How does an antibody grip a surface where greasy side chains sit among charges of both signs? This site on a bacterial DUF5049 domain-containing protein mixes exposed hydrophobic residues with acids, bases and open backbone, so a binder must cover the nonpolar parts without stranding polar groups. All structures and outcomes here are computed predictions, with no binding measured.

The target sequence: MGIENLITDKIYRQIIVIRDSGVCNMFDLPRVQEEAYKKGYYELVVFLNEHKKEYAEFILTGKR

The starting antibody Fv: VH: EVQLVESGGGLVKPGGSLKLSCAASGFTFSKSDMSWVRQSPEKRLEWVATISSDGSRTYYPDSVKGRFTISRDNAKNTLYLQMSSLRSDDTAIYYCTREAIISRLFDYWGQGTILTVSS VL: DIVVTQSPKFMSTSAGDRVSITCKARQDVYLGVNWYQQKPGQSPKLLIYRNTIRYTGVPDRFTGSGSGTDFTLTISSVQSEDVADYFCQQLDFDYRTFGAGTKLELK

Folding the sequences together gives this model.
Amino acid sequence: MGIENLITDKIYRQIIVIRDSGVCNMFDLPRVQEEAYKKGYYELVVFLNEHKKEYAEFILTGKR
Amino acid sequence: EVQLVESGGGLVKPGGSLKLSCAASGFTFSKSDMSWVRQSPEKRLEWVATISSDGSRTYYPDSVKGRFTISRDNAKNTLYLQMSSLRSDDTAIYYCTREAIISRLFDYWGQGTILTVSS
Amino acid sequence: DIVVTQSPKFMSTSAGDRVSITCKARQDVYLGVNWYQQKPGQSPKLLIYRNTIRYTGVPDRFTGSGSGTDFTLTISSVQSEDVADYFCQQLDFDYRTFGAGTKLELK
């Protein structure tokens, strides 16, 4: 991988499922983590704790 | 047209309580996070509360935590702020604001309602 | 808490001048900043979001720039209707912190 790509295909798909559901504001991290936990997306829960900057850049720009 | 109309401000003595209301129209209220932002007599802006669109989560800065409670009634398109243990430094114009769903920006503001906390 | 420092506090200028207002954070503000305009007797209105994006209806003379810790609002040719207080707001997942504001006046 060139520059560190912390958003894997799995994390990407998990974020998109939550975003497209429309259930919460994607910048409300505790709520996104709650929704991820309910869906069994435990890799995403960990990712949101450790890589908030990378998550923010993805949500703001759409680029991985 | 988005409209946010605050009400319920007034004069309260220190230690008192007051409940503010904000009537919302022109958008789907139940899909928007909502916030209260206050402006002091010195014109300083301070965020004081946010509630998620479904009411399941509330957020406060330390300055008001434990004293203020934000709530909403989505059937009535109304946002509330219950304030207690009021202090003179809570004196401000209180604005109802809408947060954009994809970011933390306050894209619509009401006209404000005035709270004065004075002996 | 992220503290933002806004400068100058006051600006007195002539119509047609180019002016700049700065907002500095102590830490990298990776969600960016918003800029709000508050005309006398009015509520704040969103002007610029995510550093550079003009909100609907905002004239081209308003430009936002910057990244990291340093952000700037520039008015390329000040108009009389631009007499207002201007506020930056840094964004964080947890906090919504405003700068102290800049009062823009015309001579």

Residues are numbered sequentially along each chain. In the starting model, the heavy chain meets the target's N25 to E34 stretch, while the light chain covers target F27, L29 and the helical surface from K52 to L60.

## Both sides of the site

What happens with heavy-chain D33L plus light-chain Y30E and F93Y? Predicted binding is reduced, and the model finds no reliable placement. D33 had hydrogen-bonded to target N25, Y30 lay against target K53 and A56, and F93 nestled among target F27, L29, K52, Y55 and A56. Leucine cannot make that bond, and the other mutations add polarity to packing positions, so any could be responsible.

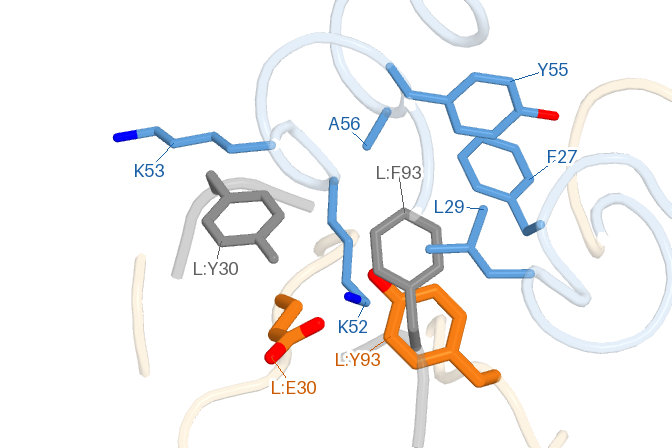
Light-chain F93Y and Y30E near target F27, L29, K53 and A56, with old side chains gray, new ones orange and target residues blue. These views use one predicted model apiece and draw its polar contacts as dashes; some don't hold up in repeat predictions, and the text doesn't count them.

## Beside an aspartate

How do heavy-chain D33N and S52R fare? This mutant is less likely to bind, by the model, and its pose is uncertain. D33N removes a negative charge near target D28. S52 only grazed target D28 and R31, and a long arginine there may crowd the site or repel R31.

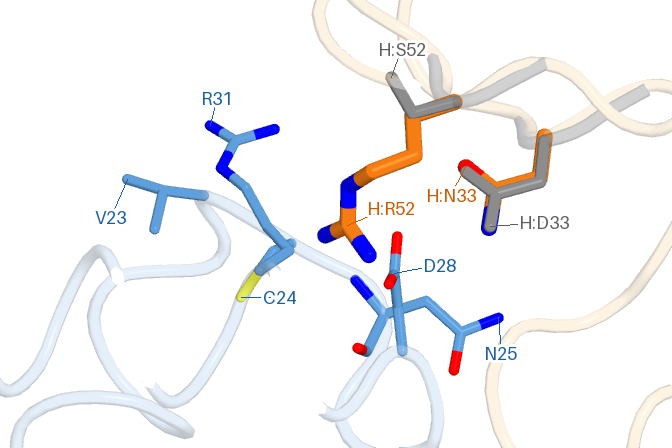
Heavy-chain S52R and D33N, overlaid on the earlier pose, near target N25, D28 and R31.

## Aliphatic side chains

What about heavy-chain R104I with light-chain R50M and F93L? The predicted effect is negative, with no dependable pose. The arginines had hydrogen-bonded to the target backbone, R104 at F27 and R50 at L60. Their replacements cannot do so, and leucine offers less surface than the F93 ring.

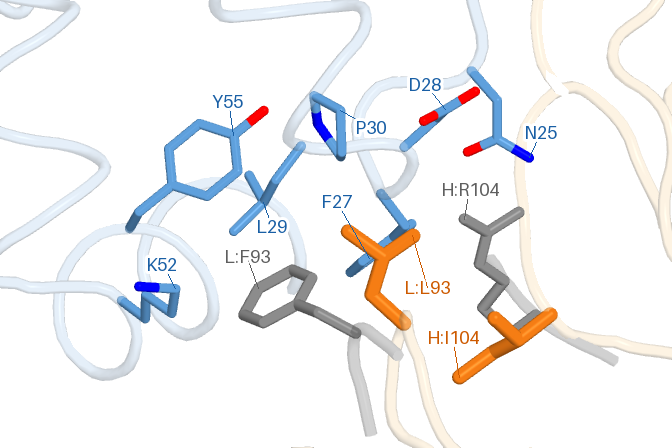
Light-chain F93L and heavy-chain R104I, overlaid on the earlier pose, near target F27, D28, L29 and Y55.

## Heavy-chain 57 and 102

What comes of heavy-chain R57H and I102D? Predicted binding is improved, and this mutant becomes the running best. H57 trades arginine's salt bridge with target E34 for a hydrogen bond, packing against target R31 and E34. Where I102 skimmed target F27, D102 hydrogen-bonds to the target's M26 backbone. Light-chain F93 also reaches target I59, though heavy-chain A100 and I101 lose their backbone bonds to target N25. Removing a positive charge beside R31 may help, but neither mutation is tested alone.

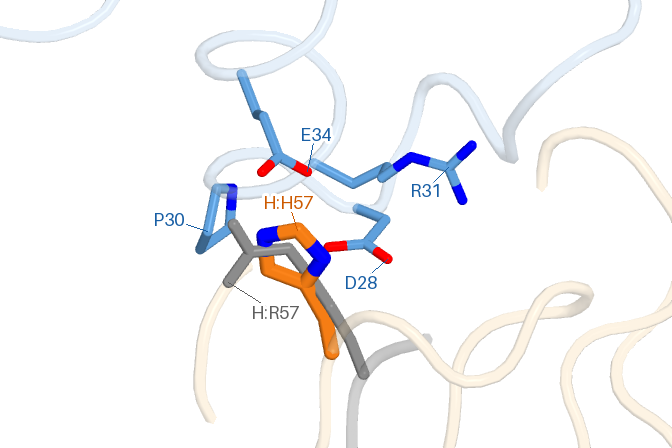
Heavy-chain R57H beside target P30, R31 and E34.

## Lysine and valine

Where do heavy-chain S56K and Y59V lead? They are predicted to be harmful, leaving the pose unresolved. Y59 had hydrogen-bonded to target D28 and rested on target D28 and P30, a reach valine lacks. K56 also puts a positive charge where serine brushed target R31.

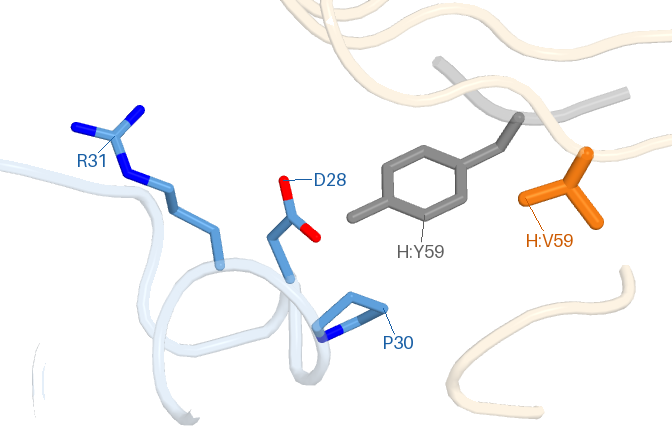
Heavy-chain Y59V beside target D28, P30 and R31.

## Moving a tyrosine

What follows from heavy-chain Y59M and D102Y? The mutant is expected to be a weaker binder and has no trustworthy pose. Methionine cannot supply Y59's hydrogen bond to target D28, and a bulky tyrosine replaces the aspartate that bonded to the target's M26 backbone.

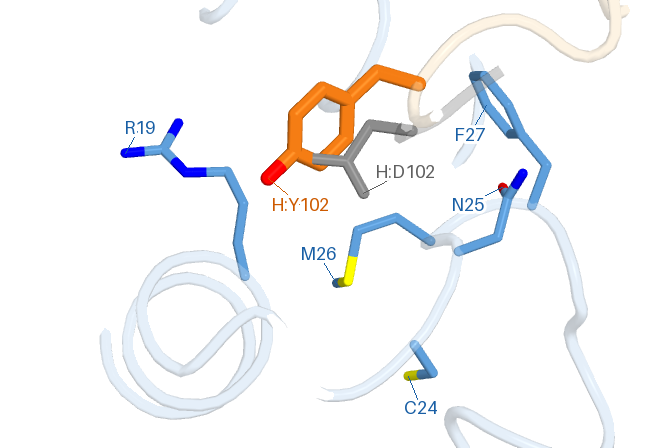
Heavy-chain D102Y near target N25, M26 and F27.

## Shuffling charges

How does the model treat heavy-chain H57R and R104P with light-chain Y30E? Predicted binding is reduced, with no settled placement. Arginine returns beside target R31, proline removes R104's salt bridge to target D28 in the running best, and glutamate replaces the ring on target K53. Both Y30E mutants so far fare poorly despite the nearby lysine, though other mutations accompany each.

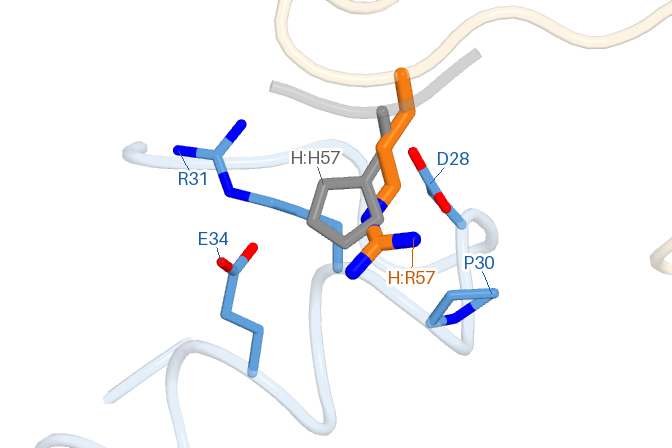
Heavy-chain H57R beside target P30, R31 and E34.

## Arginine and glutamate

What do heavy-chain Y59R and S103E do? The predicted effect is negative, and the pose is again uncertain. Arginine might pair with target D28, but it gives up tyrosine's ring against target P30 and would lie near target R31. E103 adds charge where serine only skirted target N25 and F27.

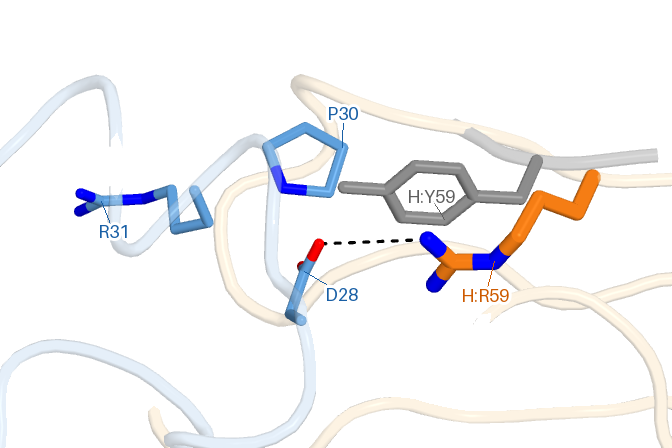
Heavy-chain Y59R beside target D28, P30 and R31.

## An amide and an indole

What results from heavy-chain S53N and light-chain Y30W? The pair is predicted to be helpful and is carried forward. S53 made no lasting contact, whereas N53 hydrogen-bonds to target R31 and the target's V23 backbone. W30 spreads over target K52 as well as K53, plausibly because a broad ring suits lysine's hydrocarbon stem. Either may contribute, even as light-chain F93 loses touch with target I59.

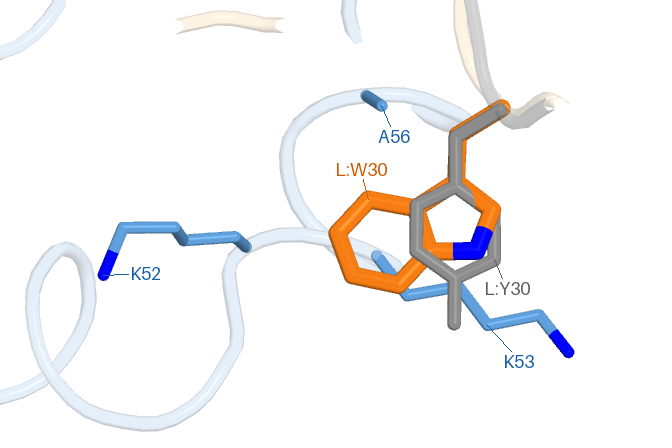
Light-chain Y30W beside target K52, K53 and A56.

## The third loops

What about heavy-chain R104P with light-chain D94Y? Predicted binding is essentially unchanged, so the running best stays. P104 keeps arginine's contact with target F27 but not D28, and Y94 packs on target P30 and K52 where aspartate had no steady partner. Heavy-chain D102 and S103 lose their bonds to target M26 and N25, so gains and losses may cancel.

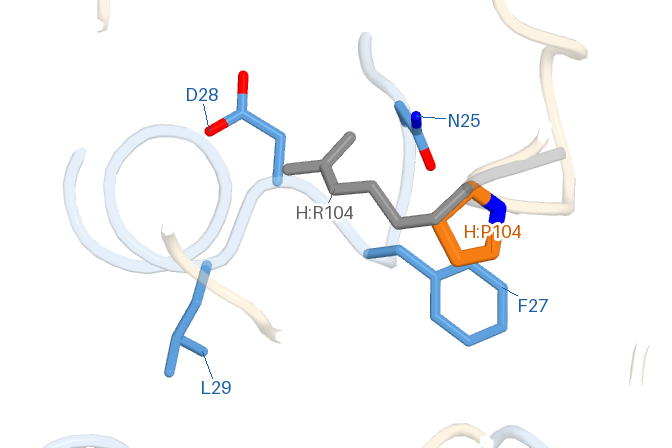
Heavy-chain R104P near target F27, D28 and L29.

## A hydroxyl and a charge

How do heavy-chain Y59F and D102R perform? This mutant is far less likely to bind, by the model. F59 still rests on target D28 and P30 but lacks the hydroxyl that bonded to D28. R102 leaves target M26 and merely grazes target F27. The hydroxyl looks valuable, although the charge reversal could share the blame.

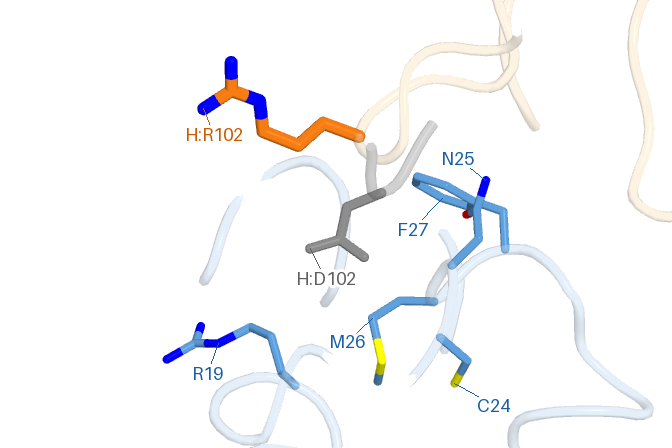
Heavy-chain D102R near target N25, M26 and F27.

## Histidine and glutamate

What is the effect of heavy-chain Y59H and light-chain L31E? Predicted binding is sharply reduced, and no convincing pose emerges. Histidine can hydrogen-bond but may be too short to reach target D28. E31 brings charge to the nonpolar patch of target F27 and A56 that leucine covered.

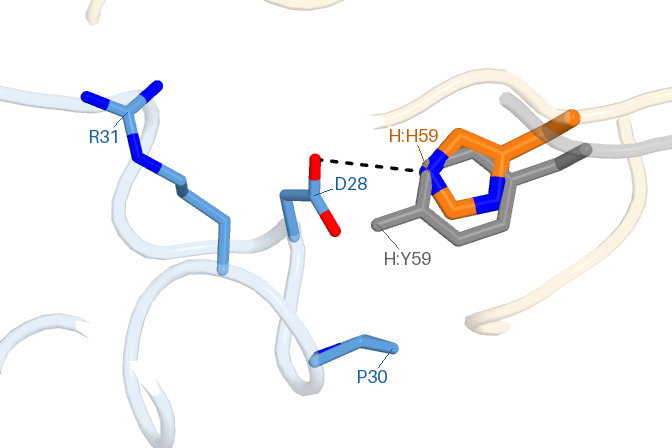
Heavy-chain Y59H beside target D28, P30 and R31.

## Heavy-chain 33, 103 and 104

What happens when heavy-chain D33N, S103G and R104P come together? The mutant is expected to be a stronger binder and becomes the running best. D33 had bonded to target N25 while sitting near the like charge of target D28; neutral N33 hydrogen-bonds to D28 instead, as does heavy-chain S52. P104 stays on target F27. G103 gives up serine's backbone bond to target N25, heavy-chain A100 regains one, and heavy-chain D102 leaves target M26.

Relieved repulsion is a plausible cause, though it is not isolated. The earlier loss with D33N may therefore reflect S52R or the different background.

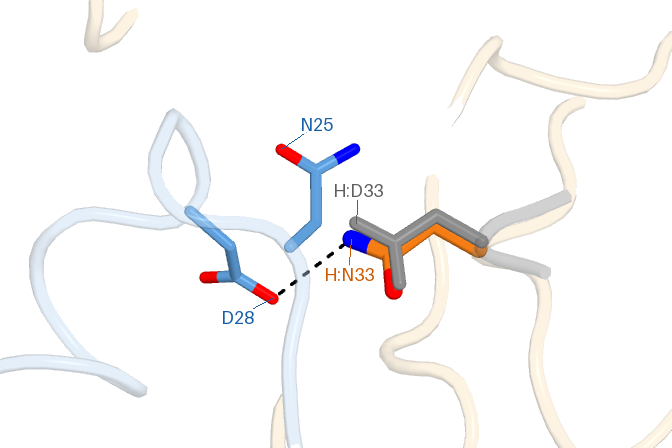
Heavy-chain D33N beside target N25 and D28.

## Swapping polar and aromatic

Where do heavy-chain D54W and S56E with light-chain F93N leave the design? The predicted effect is strongly negative, without a credible pose. W54 forfeits the salt bridge to target R31, and E56 puts an acid near target E34. N93 sets a small polar group among target F27, L29 and Y55, which probably need nonpolar cover.

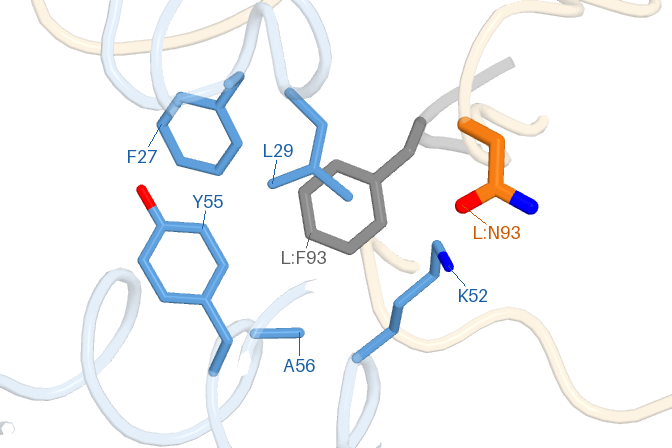
Light-chain F93N, overlaid on the earlier pose, among target F27, L29, Y55 and A56.

## Resizing rings

What comes of heavy-chain H57Y with light-chain W30F and F93V? The mutant is expected to be a much weaker binder. Y57 gains a hydrogen bond to target E34, but F30 retreats from target K52, and V93 keeps only target L29 and K52, leaving F27, Y55 and A56. The lost packing probably outweighs the new bond.

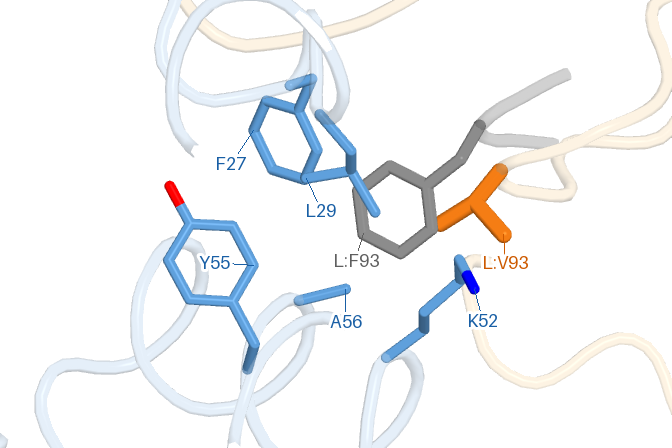
Light-chain F93V among target F27, L29, K52, Y55 and A56.

## Isoleucine, arginine and tryptophan

How do heavy-chain Y59I and I101R fare with light-chain F93W? They are predicted to be very harmful. I59 of the heavy chain loses tyrosine's hold on target D28 and P30, while R101, like isoleucine, only brushes target N25. W93 touches the same target residues as phenylalanine, although light-chain L31 slips off target A56. Losing Y59 is the most visible explanation.

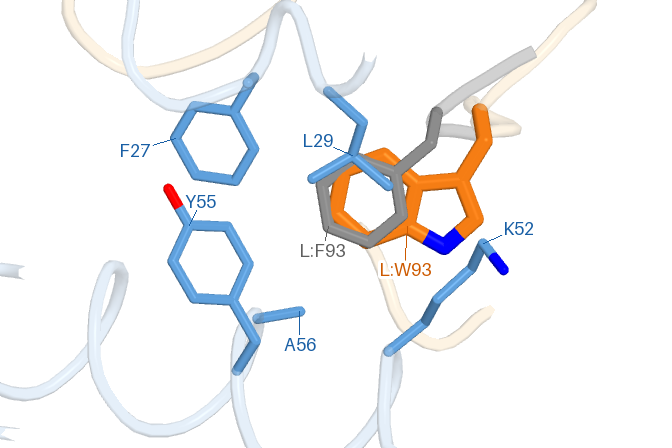
Light-chain F93W among target F27, L29, K52, Y55 and A56.

## Heavy-chain 56 and 104, light-chain 30

What do heavy-chain S56Y and P104L do alongside light-chain W30T? Predicted binding is greatly reduced. Y56 finds no lasting partner, L104 meets target F27 as proline did, and T30 keeps target K53 but loses K52. Heavy-chain S52 also drops its bond to target D28, and light-chain L31 and F93 lose target A56 and Y55 respectively, suggesting a wider loosening.

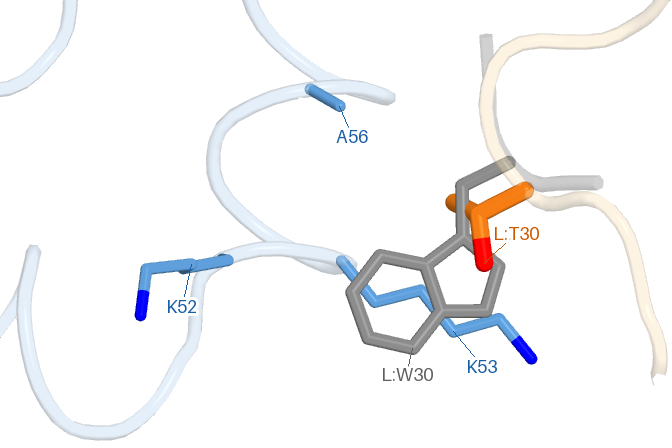
Light-chain W30T beside target K52, K53 and A56.

## Around the rim

What results from heavy-chain S32Y and I101N with light-chain L91S? This mutant is more likely to bind, by the model, and is kept. Heavy-chain 32 and light-chain 91 make no steady target contact before or after, and N101 just grazes target N25 and F27. The contacts do not explain the gain.

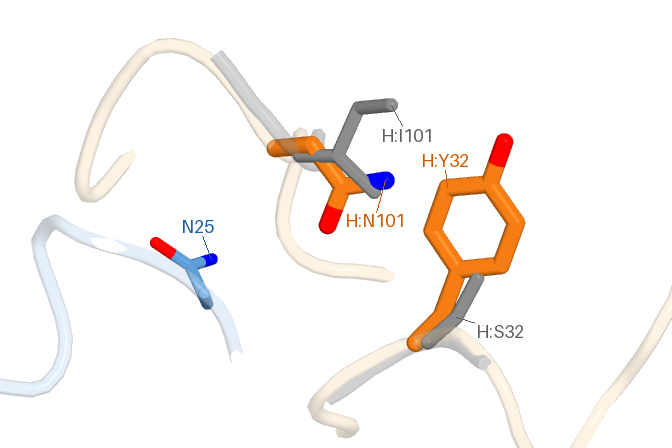
Heavy-chain I101N and S32Y near target N25.

## What the target wants

That last mutant is the overall best, expected to be a much stronger binder than the start, with a confidently modelled interface. It carries heavy-chain S32Y, D33N, S53N, R57H, I101N, I102D, S103G and R104P, plus light-chain Y30W and L91S.

Its sequence: VH: EVQLVESGGGLVKPGGSLKLSCAASGFTFSKYNMSWVRQSPEKRLEWVATISNDGSHTYYPDSVKGRFTISRDNAKNTLYLQMSSLRSDDTAIYYCTREANDGPLFDYWGQGTILTVSS VL: DIVVTQSPKFMSTSAGDRVSITCKARQDVWLGVNWYQQKPGQSPKLLIYRNTIRYTGVPDRFTGSGSGTDFTLTISSVQSEDVADYFCQQSDFDYRTFGAGTKLELK

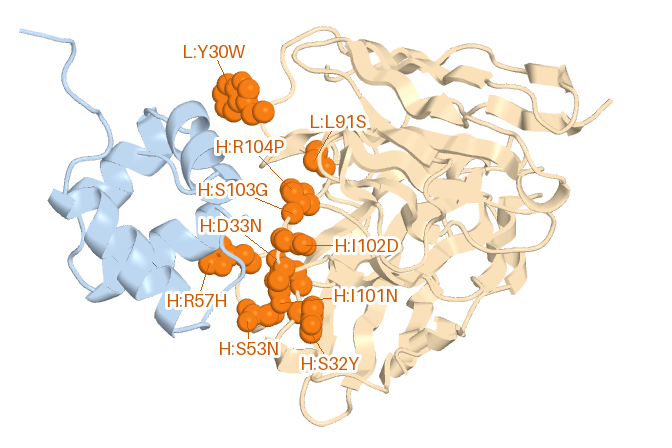
The final complex, with the target pale blue, the binder pale orange and side chains that differ from the start as orange spheres.

Because mutations always come in groups, preferences at single positions remain inferences. Around target D28, the predictions favor neutral hydrogen-bond donors: heavy-chain N33, S52 and Y59, whose ring also covers target P30. Target R31 suits heavy-chain D54's salt bridge and N53's amide, with H57 packed alongside. Heavy-chain A100 meets target N25 through a backbone bond.

On the nonpolar side, the predictions favor light-chain F93 among target F27, L29, Y55, A56 and I59, supported by light-chain L31 and heavy-chain P104. Light-chain W30 provides a broad ring over target K52 and K53, and light-chain R50 rests on target L60.

Every mutant that replaces heavy-chain Y59 or light-chain F93 is predicted to bind less well. The predictions also argue against shrinking light-chain W30, putting acids at light-chain 30 or 31, and crowding target R31 with new positive charge.